Client: A tryptophan near the target's C-terminus stands out at one edge of this site. It belongs to an RNA polymerase sigma factor from Bacillales, possibly just one domain.

The target sequence: MQDTIDYEARIKAIYREHYRDVYQYLYYFTGKREHAEDLTQEVFIRVLNALGRYEERSSVKTWILHIAKHVAIDDYRKRRVQTLFGMELLKGLPSLLGRPEAELVSKEEQLEIEQAMQKMKPHQRNVLILRGIKAYSIRETAEILGTSEAKIRVDFHRATKELKKVLHVDWIGGLANEYSK

The starting minibinder: SDVARYRALKLRGLARFLAALADFLRARRRLDERDDRDRRRVRRAERRLNAAYMQYGLFAFAYEVVAS

This is the structural model for those sequences.
């Protein structure tokens, strides 16, 4: 009881400081707001359980985002299995948060880019998010993903080239501006 | 061109983000912390701001990718 209270006070401070970065990473990875909210909660539950073993070999930020990466990969693996079996759990949504407001401006373009990101393998997607969107350093990205800086450099270059191809191809669906057959 | 379209998308995203930021700051300035409607209005403005920020980040990166 005493140790639980101490951890809760400490986790609240960590949550306040790092919640936004964790949520944004998970949102970019999943492409879904409510999904990212659920995974963010899972991340901070794991942080609570692991805080006593945190050895300060990396910053708190990179340590928490490393946990977030594992939560994201675990969730990705579970959803692939469920999709393969054709099962999908229906969410009951009694919401005290209220409904998300619809944002119609540029939403279609946002979804297209998010779908392009979803075509990337998880590791490539992570490198694009952390290096490209969040602009974390190569060192921070390597620490979060548990790999070398050299590998991050190569992987980011390759992932960027692959994403560029996907973004160009997606505009083929707009060929309707050609008026003929 | 594709580059021009992504540049325009980035700029629209930036404009939306700045508008959402202004709305949020206005709601924060008018906040009576004892008024539940004011608190809900601030929370809603903050959610819109966060969404606009993330959309702009995505659009800016897509532009950099296409333009590279």
């Amino acid at each position: 009881m005493q140790d639980t209270i101490d951890y809760e006070a400490r986790i609240k401070a960590i949550y306040r400081e790092h919640y936004r970065d964790v949520y944004q990473y998970l949102y970019y990875f999943t492409g879904k707001r409510e999904h990212a909210e659920d995974l963010t909660q899972e991340v901070f539950i794991r942080v609570l359980n692991a805080l006593g073993r945190y050895e300060e070999r990396s910053s708190v930020k990179t340590w928490i985002l490393h946990i977030a990466k594992h939560v994201a990969i675990d969730d990705y693996r579970k959803r692939r299995v469920q999709t393969l079996f054709g099962m999908e759990l229906l969410k009951g949504l009694p919401s005290l948060l209220g409904r998300p407001e619809a944002e119609l401006v540029s939403k279609e373009e946002q979804l297209e880019i998010e779908q392009a990101m979803q075509k990337m393998k998880p590791h490539q997607r992570n490198v694009l998010i952390l290096r490209g969107i969040k602009a974390y350093s190569i060192r921070e990205t390597a620490e979060i993903l548990g790999t070398s800086e050299a590998k991050i450099r190569v992987d980011f270059h390759r992932a960027t080239k692959e994403l560029k191809k996907v973004l160009h191809v997606d505009w083929i669906g707009g060929l309707a501006n050609e008026y003929s057959k | 061109s594709d580059v021009a379209r992504y540049r325009a998308l980035k700029l629209r995203g930036l404009a939306r983000f700045l508008a959402a930021l202004a709305d949020f700051l206005r709601a924060r300035r008018r906040l009576d912390e004892r008024d539940d409607r004011d608190r809900r209005r601030v929370r809603r403005a903050e959610r819109r701001l966060n969404a606009a920020y993330m959309q702009y980040g995505l659009f800016a990166f897509a532009y950099e990718v296409v333009a590279s």

Consultant: The binder's first helix reaches that tryptophan, Trp171, while its second runs from the target's Arg20 past Ile113 to Leu167. Every structure and binding outcome here is computed, not measured.

Client: In the binder, Glu46 forms a salt bridge with target Arg20, and Asn50 hydrogen-bonds to target Gln24. Would E46D+N50L be predicted to bind less well?

Consultant: No, better, and it becomes the current lead. Asp46 keeps the bridge, while Leu50 lies against the target's Tyr23 and Gln24. Added nonpolar contact may help, though the substitutions' effects cannot be separated.

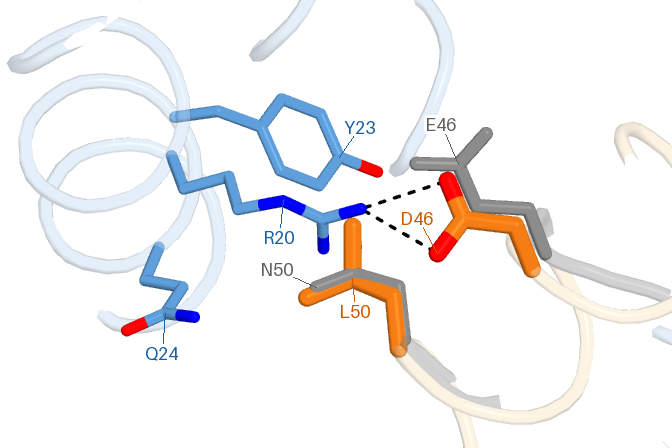
E46D+N50L beside target Arg20, Tyr23 and Gln24, with old side chains gray, new ones orange and target residues blue. Throughout, dashed lines are the polar contacts of just the one model drawn; some don't hold up in repeat predictions, and the text doesn't count them.

Client: Binder Arg5 has no steady partner, while Phe59 touches target Ser106, Glu109, Gln110 and Ile113. Does R5H+F59L weaken predicted binding?

Consultant: Yes, it does. His5 reaches target Val169, but Leu59 retains only Ile113. Losing the ring's broad coverage plausibly outweighs the gains elsewhere.

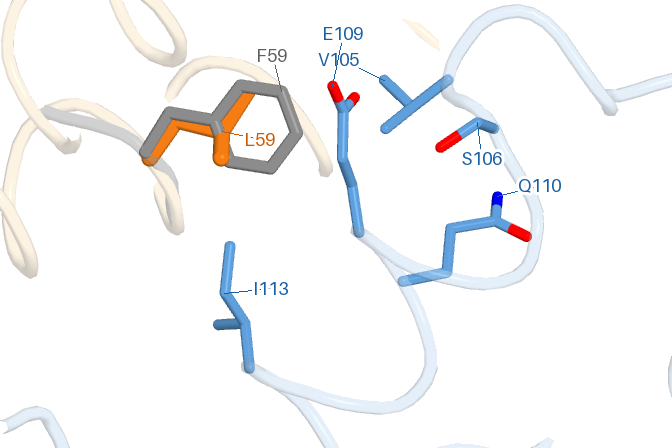
F59L with target Ser106, Glu109, Gln110 and Ile113.

Client: Binder Leu25 makes no lasting target contact. What is the expected affinity change for L25R?

Consultant: None to speak of, so the current lead stays. The arginine finds no partner either, presumably being too far from the interface.

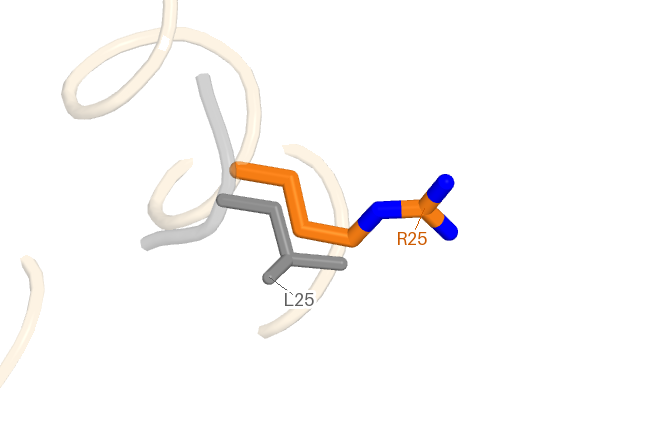
L25R, with no target residue close enough to draw.

Client: Binder Arg16 rests on target Val105, and Val65 sits among target Thr160, Leu163, Lys164 and Leu167. Is R16M+V65Y a better binder in the predictions?

Consultant: No, far poorer, with no reliable placement on the target. Tyrosine may be too bulky for the valine's niche, but the methionine could contribute.

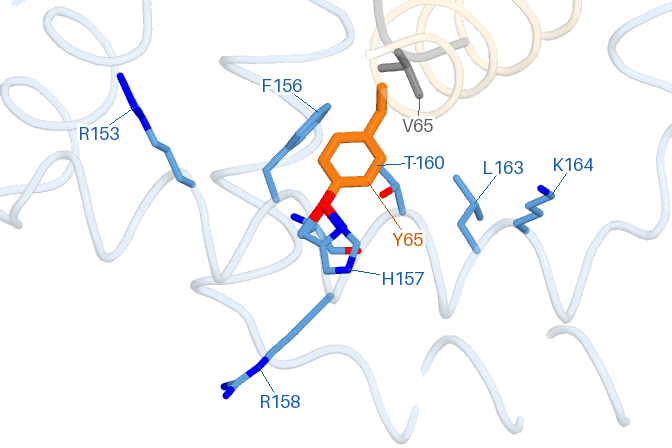
V65Y with target Phe156, Thr160, Leu163 and Lys164.

Client: Binder Gln55 hydrogen-bonds to the target's Gln110 and Val105 backbone, and Gly57 grazes target Tyr28 and Ile133. Would Q55D+G57I be expected to bind less well?

Consultant: Yes, far less well. Asp55 loses those bonds and sits near the target's negative Glu114, while Ile57 gains no real contact. Lost bonds and charge repulsion are the likely costs.

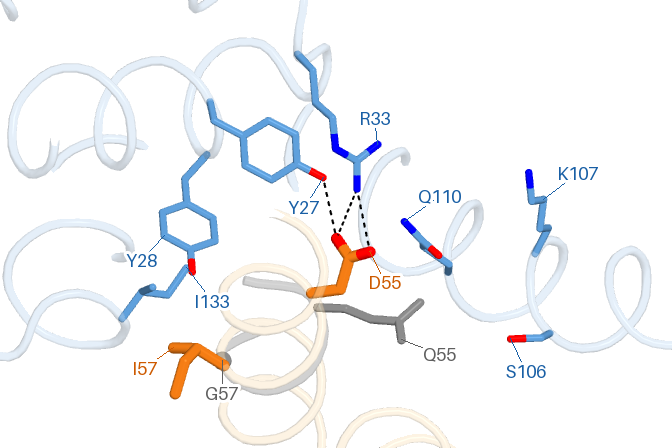
Q55D+G57I with target Tyr28, Gln110 and Ile133.

Client: R48N+Q55N shortens that same glutamine and replaces binder Arg48, which has no steady contact. Is it a weaker binder in the model?

Consultant: Yes, weaker. Asn48 is also unpartnered, and Asn55 bonds to target Gln110 but loses the Val105 backbone. Asparagine may be too short to reach both.

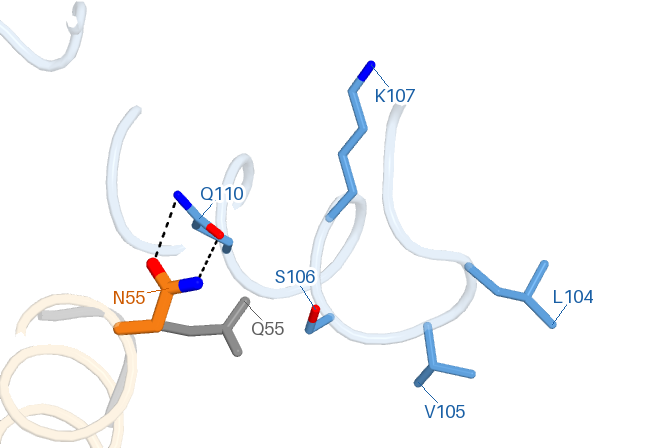
Q55N with target Val105 and Gln110.

Client: Binder Ala62 sits against target Ile113. What affinity change is expected for A62K?

Consultant: A large decrease, and the complex cannot be modelled with confidence. A long, charged side chain probably cannot fit this close, nonpolar contact.

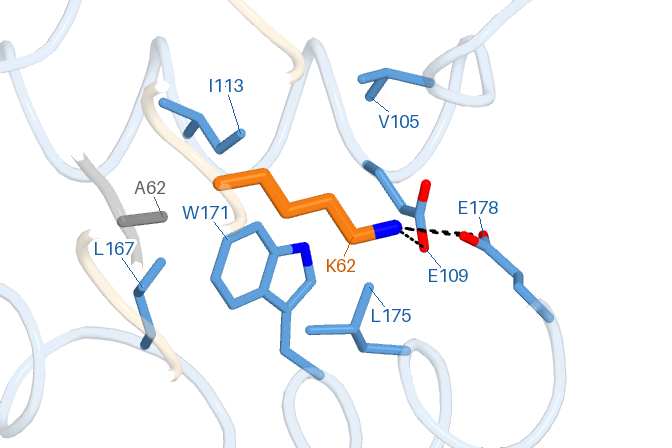
A62K with target Glu109, Ile113, Leu167 and Trp171.

Client: Binder Asp2 touches and hydrogen-bonds to target His168, and Arg16 still meets target Val105. Is D2L+R16N predicted to beat the current lead?

Consultant: Yes, it is the better binder and is carried forward. Leu2 covers the target's His168 and Trp171, while Asn16 keeps the Val105 contact. Leucine against those rings is a plausible gain, though neither substitution is tested alone.

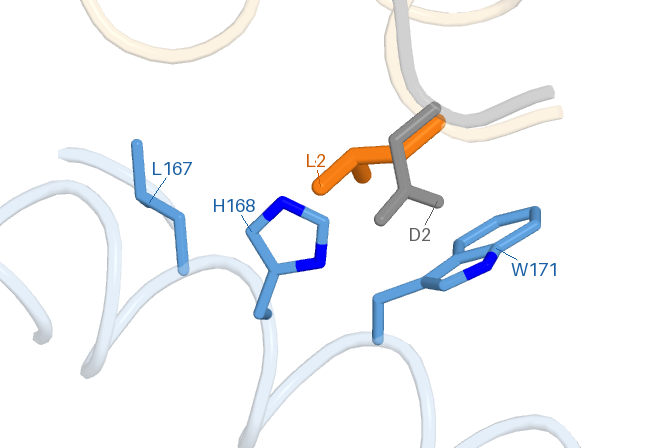
D2L with target Leu167, His168 and Trp171.

Client: Binder Gly57 only brushes target Tyr28 and Ile133. Would G57K bind less well in the model?

Consultant: No, better, making it the current lead. Lys57 lies along target Ile133 and hydrogen-bonds to its backbone. A flexible chain with a donor at its tip seems to repay the few contacts lost elsewhere.

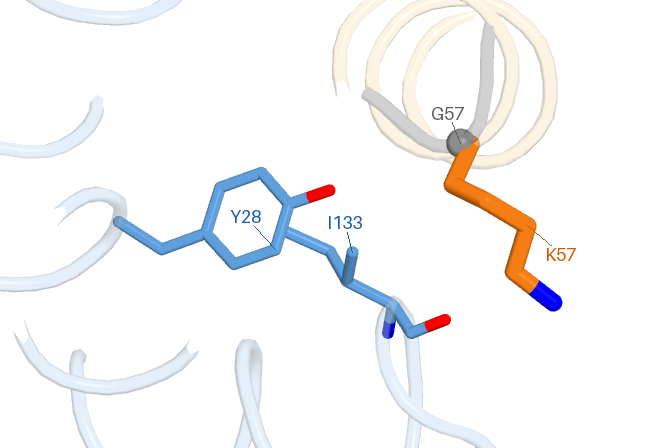
G57K with target Tyr28 and Ile133.

Client: Binder Leu58 leans on target Ile113. Does L58D weaken predicted binding?

Consultant: Yes, greatly, and no dependable binding arrangement emerges. Aspartate would put a charge against a nonpolar surface near target Glu114, which is probably costly.

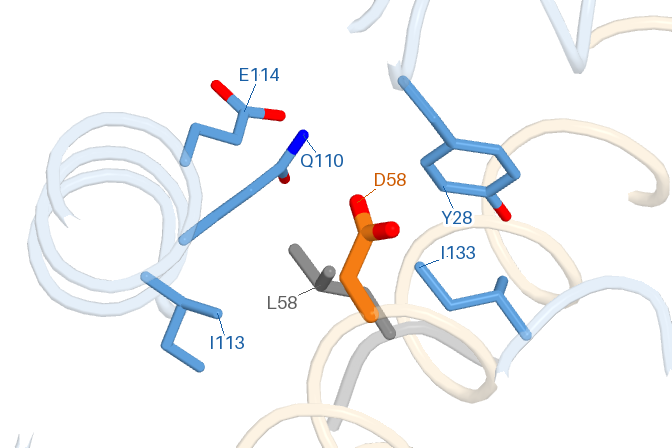
L58D laid onto the earlier design's pose, with target Tyr28, Gln110, Ile113 and Glu114.

Client: Binder Gln55 now touches target Leu104, besides bonding to Val105 and Gln110. What is the expected affinity change for Q55M?

Consultant: A decrease. Met55 touches target Val105 and Gln110 but bonds to neither, and binder Arg12 and Lys57 lose hydrogen bonds too. Together with the aspartate and asparagine candidates, this suggests the position needs both glutamine's length and its amide.

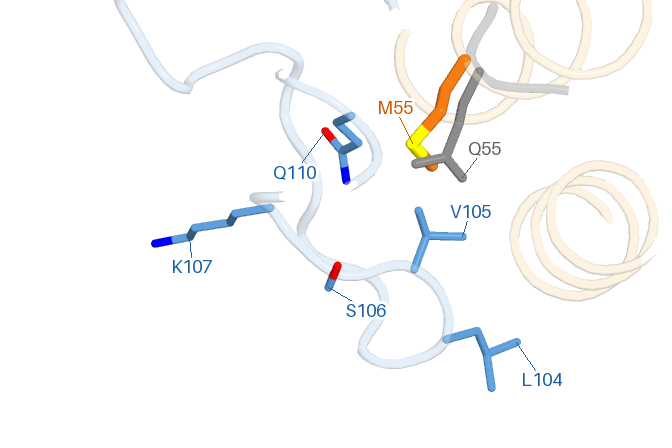
Q55M with target Leu104, Val105 and Gln110.

Client: Binder Arg12 hydrogen-bonds to target Ser106 and forms a salt bridge with Glu109. Is R12L the better binder by prediction?

Consultant: No, they are on par, and arginine stays. Leu12 trades both interactions for contact with target Val105, apparently an even exchange.

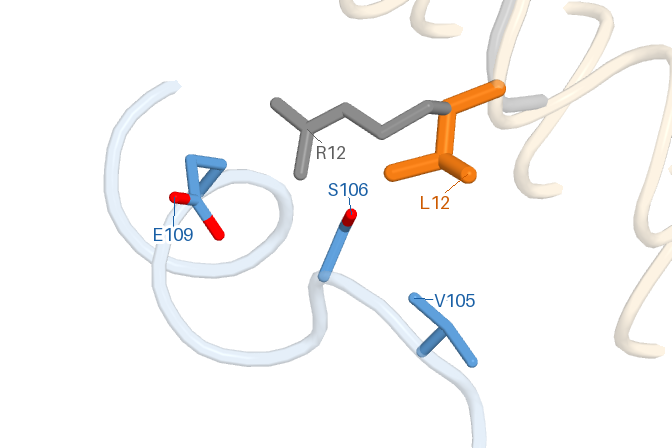
R12L with target Val105, Ser106 and Glu109.

Client: Binder Arg47 skims target Ser95 and Arg99, while Leu50 lies on target Tyr23 and Gln24. Would R47F+L50P be expected to bind less well?

Consultant: Yes, far less well. Phe47 merely grazes target Arg33, and Pro50 has no steady contact. Proline probably disturbs the binder's second helix as well as removing the leucine's packing.

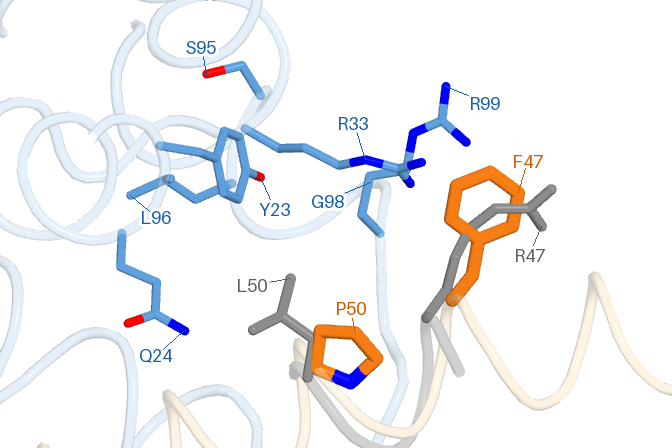
R47F+L50P with target Tyr23, Gln24, Arg33, Ser95 and Arg99.

Client: In the current lead, Arg5 pairs with target Glu112 and rests against Trp171. Does R5K make a weaker binder in the model?

Consultant: Not weaker, just equivalent, so it is not adopted. Lys5 keeps the salt bridge without the tryptophan contact, suggesting that contact adds little at this position.

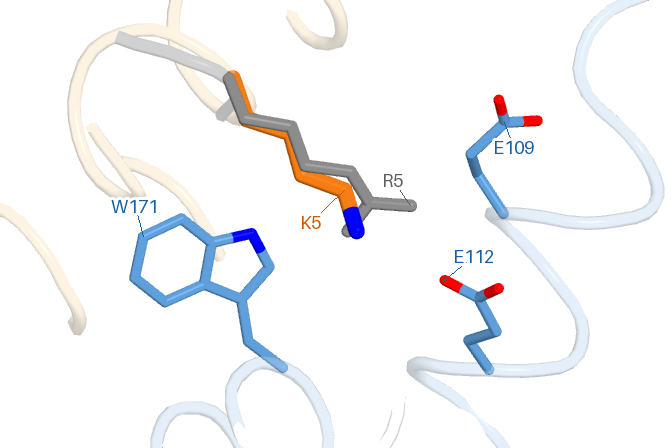
R5K with target Glu109, Glu112 and Trp171.

Client: Binder Lys57 touches target Ile133 and bonds to its backbone. What affinity change is expected for K57F?

Consultant: A decrease. Phe57 hardly reaches target Tyr28 or Ile133, much like the earlier isoleucine. Its ring cannot supply the hydrogen bond, so bulk alone seems insufficient.

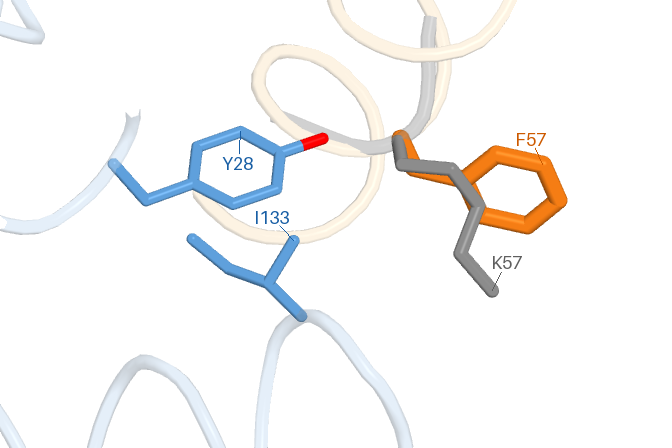
K57F with target Tyr28 and Ile133.

Client: Binder Met54 nestles among target Tyr23, Gln24, Tyr27 and Tyr28, and Ala62 meets target Ile113. Is M54W+A62G predicted to bind better?

Consultant: No, far worse. Trp54 keeps only Gln24 and a backbone hydrogen bond to Tyr28, Gly62 loses Ile113, and binder Leu50 slips off Tyr23 and Gln24. The rigid ring may fit poorly, and glycine may loosen the helix; either could be responsible.

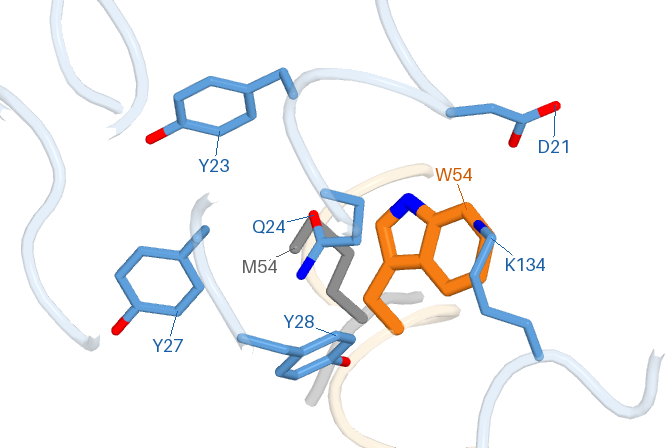
M54W with target Tyr23, Gln24, Tyr27 and Tyr28.

Client: Which design comes out best overall?

Consultant: The one carrying D2L+R16N+E46D+N50L+G57K. It is predicted to bind far better than the start, with a confidently modelled interface.

Its sequence: SLVARYRALKLRGLANFLAALADFLRARRRLDERDDRDRRRVRRADRRLLAAYMQYKLFAFAYEVVAS

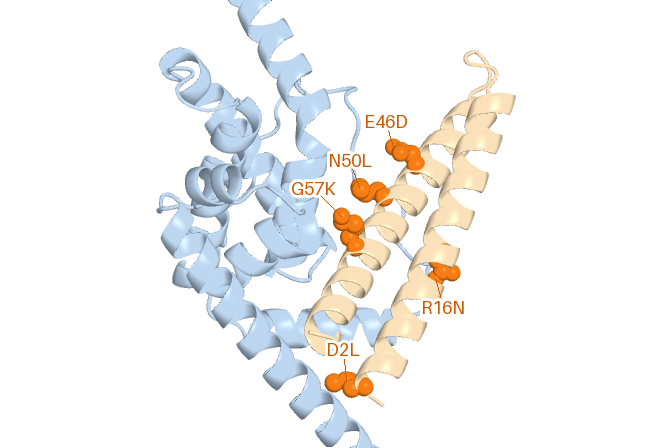
The final complex, target pale blue and binder pale orange, with side chains that differ from the start as orange spheres.

Client: What does this target want from a binder?

Consultant: The predictions favor a largely nonpolar second helix: Leu58, Phe59 and a small Ala62 around target Ile113, Leu50 and Met54 against the target's tyrosine patch, and Val65 beside target Leu163. Binder Phe61 also meets target Leu128, Ile133 and Phe156, though no candidate varies it.

They favor polar side chains that reach specific partners: Gln55 for the target's Gln110 and Val105 backbone, Lys57 for its Ile133 backbone, and an acid at 46 for its Arg20. On the first helix, Leu2 appears to suit target Trp171, while 5 accepts lysine, 12 leucine and 25 arginine.

They disfavor aspartate at 58, lysine at 62, methionine at 55 and phenylalanine at 57. On evidence from paired substitutions only, they also argue against large rings at 54 and 65, shorter side chains at 55 and 59, and proline or glycine at 50 and 62, respectively.